# Side-chain replacements in a minibinder for dTTP/UTP pyrophosphatase

Our target was dTTP/UTP pyrophosphatase from the Terrabacteria group.

Target sequence: MAAPPAPPLILASTSPRRREILEQLRIPFDVVVPQYEEAQGDPVEHALGKARSVGAFDDRPVLGCDTEVICGGRVYGKPENEEDAEAMLESLAGKTHEVVSGLALITPAWEEVHREVTRVTFRPLDARDLARYLASGEWEGRAGAYAIQGLGASLVERIEGDYLNVVGLPGAALVRLLVSRFPGVYGFG

Starting binder: VRQFPSPAEEREAERRLVLAFLRYAADEGATDEELEAMLDEWGYPYEDARDYLEDLRRERREAERRR

In silico complex, binder last:
């Protein structure tokens, strides 16, 4: 028996990558722009704040997400310019950093949060590697000045954890929440 | 991290959520059999949704007669 149609989730995010992840997972959704103030700190609190800022939409589940890149206790945001991007990449080269996401799924009945950590190890990078990657423009608008998809994959030696978390949203954790709270409803069970 | 004032309030909010999902599925053409399967898989007691399911069936019959 085919699964009955489920109400689309509300994605409280404008990230194209998070939209693409939900599309890839075939989870129906509509985007509502969150009303939130960005601050350094806890990705879980930020994810929950984004989801809560959307408010109720006919009792539909609301999904919030926030992601930080952390290495050596330093949070790596979006680079201000190419020079800043180069400095970030030089700082991350040859090291393992953490991609930390908060995930929040809320309904009128309950709120669930999850913290996902994925360890990403960059290979050593020389001046040619940096110049080539910077020229690609992939660094623009990305925490840590890189995107693991595309040419940025060439910077990465290995990852330990959820690949989709590095892309923009911890897909495995989301699926586990949907299985736990909505068994069979969104096609997972 | 979840905050709920009382068990009774949590049950009522869950009931509202389940009924909203049933309504959406029914509006999208789910059969009675599919609606009941959704409740069963969710683990929600059929008897707690029975009156609502009867209302949905009545609404469908009335809509068909108006054609």
């Amino acid at each position: 028996m085919a699964a009955p149609p489920a109400p689309p989730l509300i994605l409280a995010s404008t990230s194209p990558r998070r939209r693409e992840i939900l599309e890839q997972l075939r989870i129906p959704f509509d985007v509502v722009v969150p009303q939130y103030e960005e601050a350094q700190g806890d990705p879980v609190e930020h994810a929950l704040g984004k989801a809560r800022s959307v408010g109720a939409f006919d009792d539909r589940p609301v999904l919030g997400c926030d992601t930080e890149v952390i290495c050596g206790g330093r949070v790596y945001g979006k680079p201000e310019n190419e020079e800043d991007a180069e400095a970030m990449l030089e700082s991350l080269a040859g090291k393992t950093h953490e991609v930390v996401s908060g995930l929040a799924l809320i309904t009128p009945a309950w709120e669930e949060v999850h913290r996902e950590v994925t360890r990403v190890t960059f290979r050593p990078l020389d001046a040619r590697d940096l110049a080539r990657y910077l020229a690609s423009g992939e660094w623009e608008g990305r925490a840590g000045a890189y995107a693991i998809q595309g040419l940025g994959a060439s910077l990465v030696e290995r990852i330990e954890g959820d690949y989709l978390n590095v892309v923009g949203l911890p897909g495995a954790a989301l699926v586990r929440l949907l299985v736990s709270r909505f068994p069979g409803v969104y096609g997972f069970g | 991290v979840r905050q709920f004032p009382s068990p009774a309030e949590e049950r009522e909010a869950e009931r509202r959520l389940v009924l909203a999902f049933l309504r959406y599925a029914a509006d999208e053409g789910a059969t009675d059999e599919e609606l009941e399967a959704m409740l069963d898989e969710w683990g929600y007691p059929y008897e707690d949704a029975r009156d609502y399911l009867e209302d949905l069936r009545r609404e469908r019959r009335e809509a068909e007669r108006r054609r």

Every structure and binding outcome here was computed, and none was checked by experiment.

## Arg16Glu

The Arg16Glu change seemed to hurt predicted binding. On the binder's first helix, Arg16 had only grazed the target's Pro108, yet with its charge reversed, the binder could not be placed reliably. That faint contact hardly explained the loss, and we kept the starting design as the current lead.

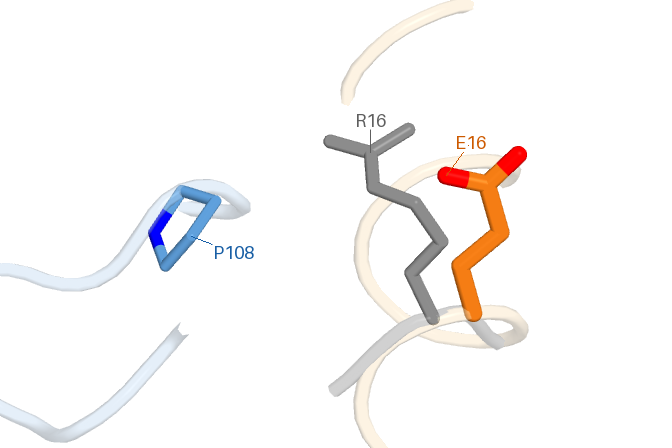
Arg16Glu overlaid on the earlier pose near Pro108, with the old side chain gray, the new one orange and target residues blue. The close-ups each come from a single predicted structure, whose polar contacts are dashed; the text counts only contacts that most of the models share.

## Val1Ile and Tyr24Glu

When we put Val1Ile and Tyr24Glu into the binder, predicted affinity fell, and no dependable pose emerged. Val1 had merely brushed the target's Val113, whereas Tyr24, on the first helix, had lain against its Pro5, Ala6, Pro7 and Pro8. A carboxylate would probably cover that nonpolar stretch poorly, though the pairing left the cause uncertain.

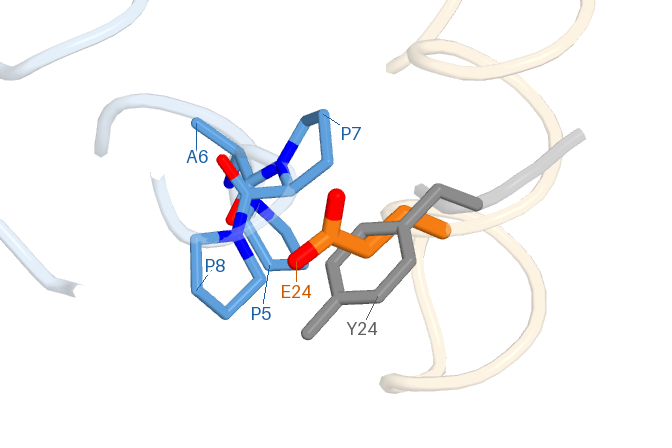
Tyr24Glu overlaid on the earlier pose beside the target's Pro5, Ala6, Pro7 and Pro8.

## Arg16Val and Glu34Met

With Arg16Val and Glu34Met, the modelled interaction was essentially undisturbed. Val16 rested against the target's Asp59, while Met34, on the second helix, met its Met1 and Pro4. We kept neither. Still, arginine appeared dispensable at position 16, so perhaps the earlier glutamate had been repelled by Asp59.

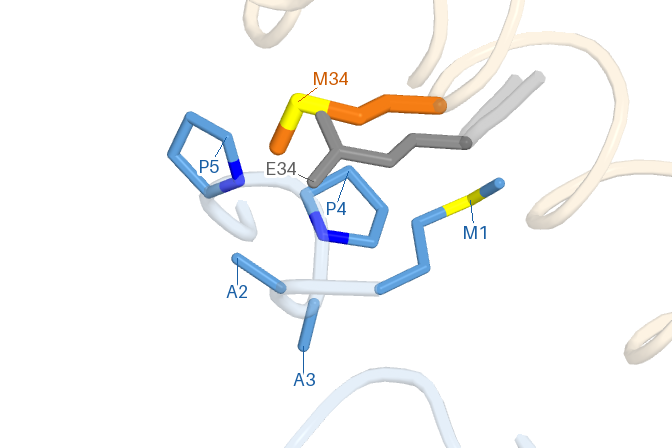
Glu34Met beside the target's Met1 through Pro5.

## Arg2Phe and Glu41Asp

The Arg2Phe and Glu41Asp variant's predicted engagement with the target remained steady. Phe2 gave up arginine's light touch on the target's Glu111 and Glu112. On the second helix, the shorter Asp41 scarcely reached the target's Pro183 and Gly184, where glutamate had packed. Neither contact looked essential, and the current lead stayed.

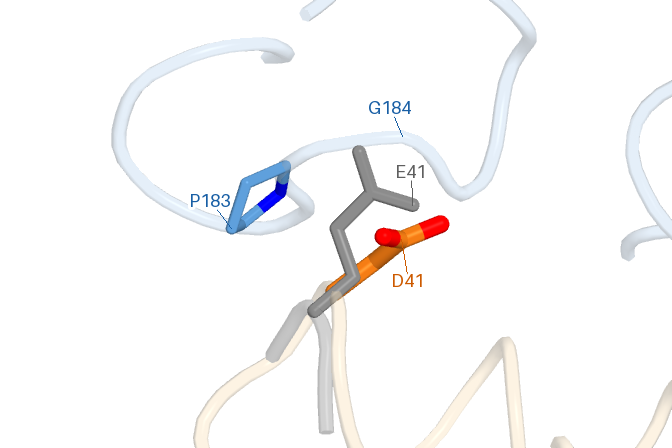
Glu41Asp beside the target's Pro183 and Gly184.

## Phe21Arg and Trp42Lys

With Phe21Arg and Trp42Lys, the binder's predicted hold loosened, and its placement became uncertain. Phe21, on the first helix, had nestled among the target's Pro7, Pro61, Phe182, Val185 and Tyr186. Trp42, on the second, had shared Phe182 and Val185. Charged chains probably suited this greasy patch badly, although we could not divide the blame.

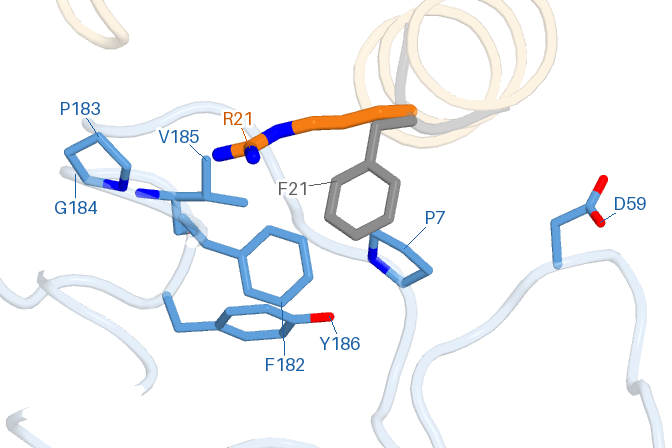
Phe21Arg overlaid on the earlier pose, with the target's Pro7, Asp59 and Phe182 through Tyr186.

## Glu10Asn and Glu14Ile

Glu10Asn and Glu14Ile on the binder brought predicted binding down against the current lead. Both glutamates, on the first helix, had only skimmed the target's Ala109, yet the variant found no convincing pose. The contacts did not tell us why.

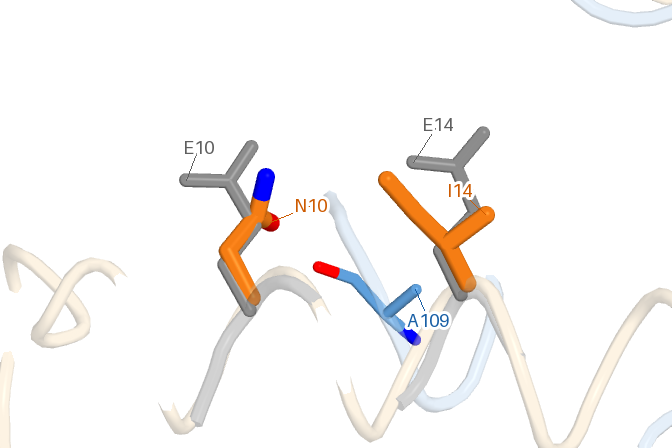
Glu10Asn and Glu14Ile overlaid on the earlier pose near the target's Ala109.

## Val1Gly and Ala20Val

The Val1Gly and Ala20Val changes seemed to help predicted binding. Gly1 just brushed the target's Glu111 instead of Val113. On the first helix, Ala20 had barely reached the target's Asp58 and Asp59, but valine packed against Pro7, Asp59 and Arg60. Filling that space was a plausible reason, although it was not tested alone. We carried both replacements into the new current lead.

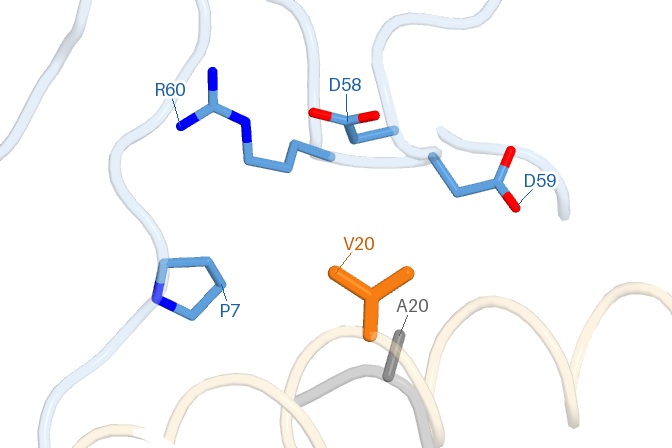
Ala20Val among the target's Pro7, Asp58, Asp59 and Arg60.

## Phe21Arg and Glu41Arg

When we put Phe21Arg and Glu41Arg into the binder, predicted affinity fell sharply, leaving no trustworthy pose. Glu41 had leaned only on the target's Pro183, while Phe21 had filled the nonpolar patch. Both designs containing Arg21 had now lost ground, which cast suspicion on it without isolating it.

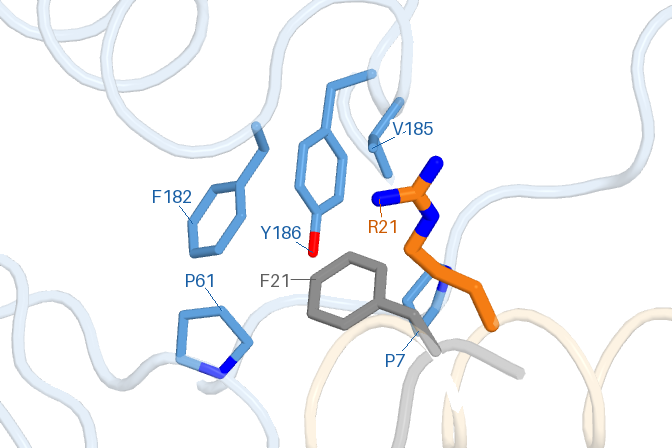
Phe21Arg with the target's Pro7, Pro61, Phe182, Val185 and Tyr186.

## Glu34Lys and Ala37Asp

After Glu34Lys and Ala37Asp, the computed interaction was about as strong as before. Lys34 traded glutamate's packing on the target's Met1 for a hydrogen bond to the backbone of Ala2. Its neighbor on the second helix, position 37, made no lasting contact either way. A bond to a potentially mobile chain end may be worth little, and we kept neither replacement.

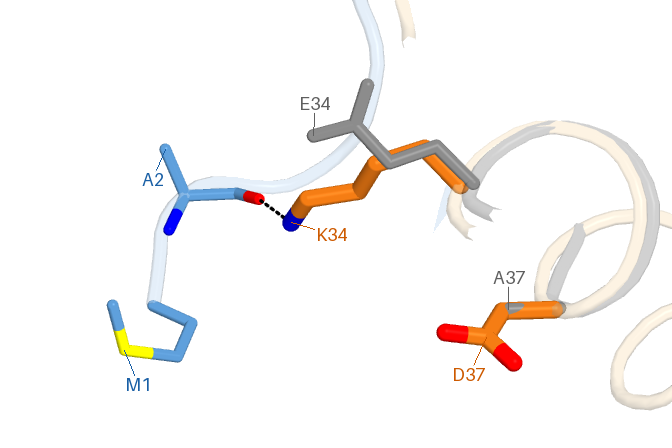
Glu34Lys and Ala37Asp near the target's Met1 and Ala2.

## Met38Phe

The Met38Phe variant's engagement with the target was predicted to remain steady. On the second helix, the new ring preserved methionine's contact with the target's Pro4 and also reached Val185. The extra nonpolar contact brought no clear benefit, so the current lead retained methionine.

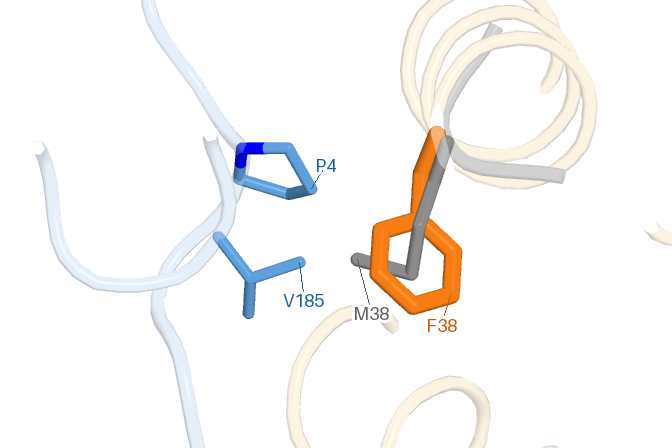
Met38Phe beside the target's Pro4 and Val185.

## Val20Arg and Glu34Leu

With Val20Arg and Glu34Leu, the binder's modelled hold loosened. Arg20 formed a salt bridge and a backbone hydrogen bond with the target's Asp58, but abandoned valine's packing and brought its positive charge near Arg60. Leu34 added the target's Pro4 to the Met1 contact. Since position 34 had tolerated other side chains, lost packing and repulsion at position 20 seemed the likelier explanation.

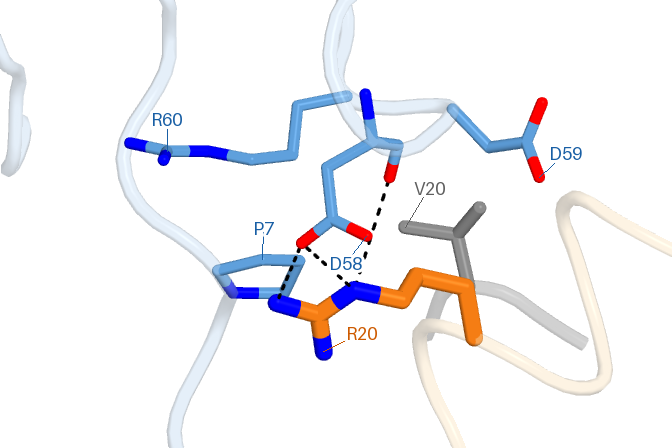
Val20Arg among the target's Pro7, Asp58, Asp59 and Arg60.

## Ala13Gly

Ala13Gly on the binder brought predicted binding up against the current lead. Alanine had packed on the target's Ala109, while glycine only grazed Pro108 and Ala109. A turn along the first helix, Leu17 gained the target's Pro108 and lost Trp110, while the binder's Phe4 left Ala109 and Phe21 left Val185. Glycine usually costs helix stability, but removing the methyl may have let this helix settle more comfortably. This design became the current lead.

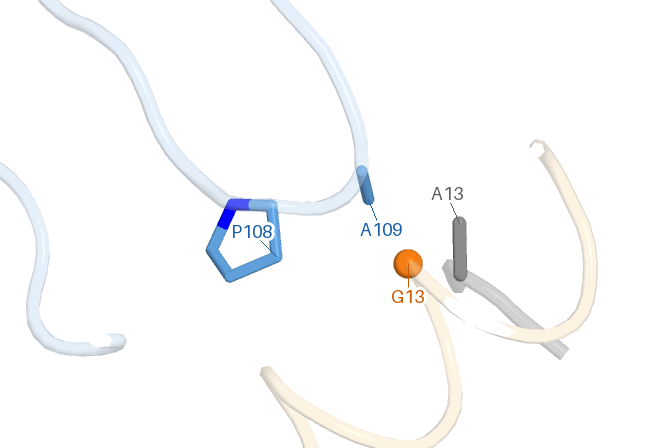
Ala13Gly beside the target's Pro108 and Ala109.

## Phe21Leu

The Phe21Leu change seemed to hurt predicted binding badly. The ring had touched the target's Ala6, Pro7, Pro61, Phe182 and Tyr186, and leucine retained only Pro7 and Phe182. The binder's Val20 also lost Arg60, and new contacts from Leu17 and Trp42 did not compensate. Here we had a single replacement, and it suggested that hydrophobicity alone was insufficient: the site apparently needed the broad, flat ring.

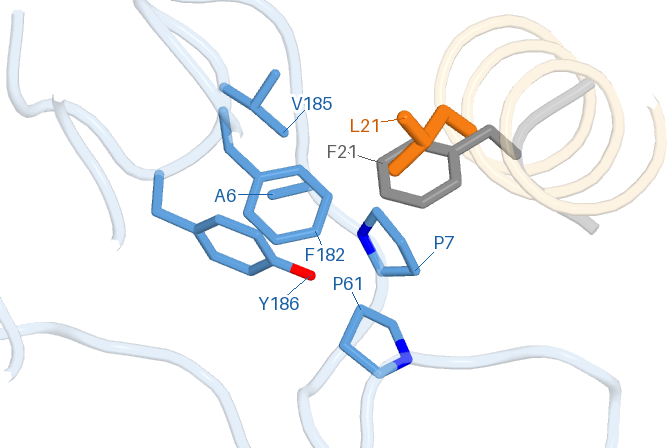
Phe21Leu among the target's Ala6, Pro7, Pro61, Phe182, Val185 and Tyr186.

## Met38Phe and Tyr44Phe

When we put Met38Phe and Tyr44Phe into the binder, predicted affinity rose. Phe38 added the target's Pro5 to methionine's Pro4 contact. In the binder's loop, Phe44 brushed the target's Phe182, whereas tyrosine had made no consistent contact. The binder's Glu41 and Trp42 also gained Pro4, though Glu28 lost Pro5. Met38Phe alone had been neutral in an earlier background, so losing the tyrosine hydroxyl may have mattered, alone or in combination. Both replacements entered the current lead.

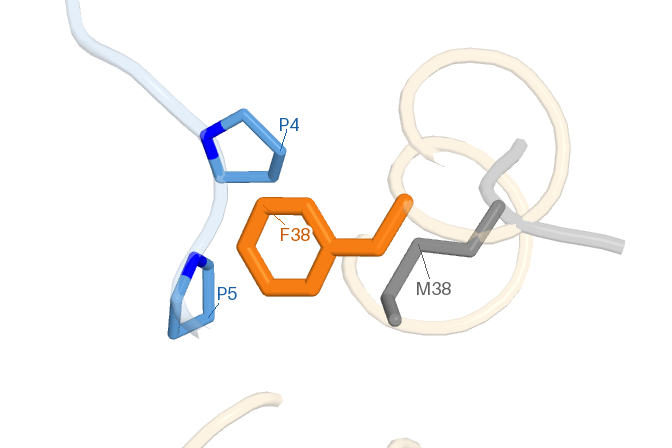
Met38Phe beside the target's Pro4 and Pro5.

## Phe38Asn

With Phe38Asn, the predicted interaction was largely undisturbed. The small, polar asparagine kept the target's Pro5 but lost Pro4, and the binder's Arg2 lost a salt bridge to Glu111. Position 38 apparently needed no ring, but with nothing gained, the current lead kept its phenylalanine.

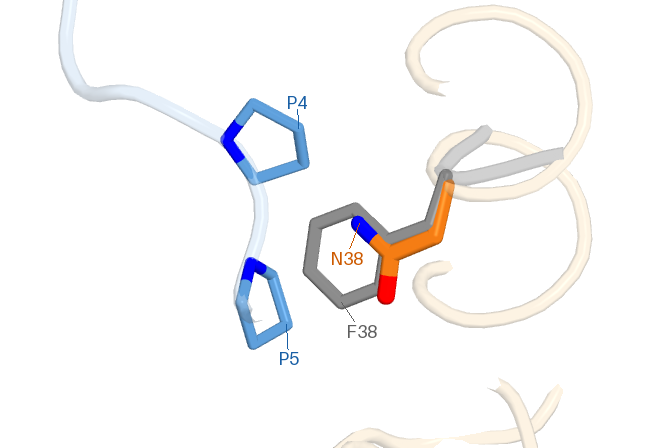
Phe38Asn beside the target's Pro4 and Pro5.

## The resulting binder

The best design carried Val1Gly, Ala13Gly, Ala20Val, Met38Phe and Tyr44Phe. It was predicted to bind far better than the starting design, with a confidently modelled interface.

Final sequence: GRQFPSPAEEREGERRLVLVFLRYAADEGATDEELEAFLDEWGFPYEDARDYLEDLRRERREAERRR

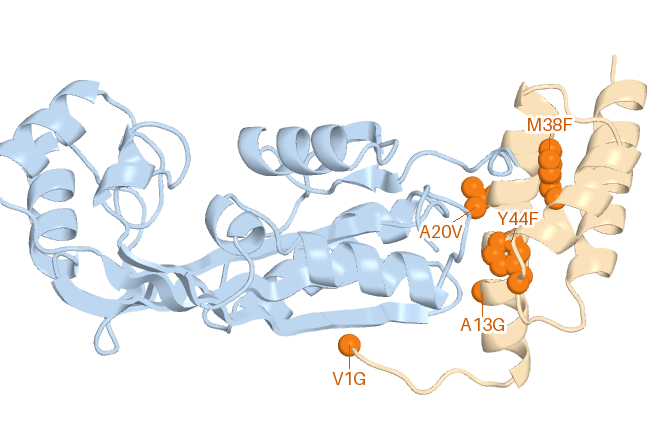
The whole final complex, with the target pale blue, the binder pale orange and side chains that differ from the start as orange spheres.

So what did this target want? Above all, the predictions favored phenylalanine at binder position 21, spanning the target's Ala6, Pro7, Pro61, Phe182 and Tyr186. Around it, Tyr24 covered the target's Pro5 through Pro8, and Trp42 packed on Pro4 and Val185 while hydrogen bonding to the Pro5 backbone. The case for those two rings rested on contacts and paired replacements.

Along the first helix, the predictions favored glycine at 13, with Leu17 against the target's Thr107 through Ala109, and a compact valine at 20. Arg16 ended up in a salt bridge with the target's Asp59, although valine had been tolerated there. Phenylalanine at 44 belonged to a favorable pair, while positions 34 and 38 accepted varied chemistry.

The predictions argued against leucine at 21 and glutamate at 16 and, less directly, against charges in place of the rings at 21, 24 and 42, arginine at 20, or replacing Glu10 and Glu14 together. Overall, they favored close-fitting nonpolar packing over added polar bonds at the edges.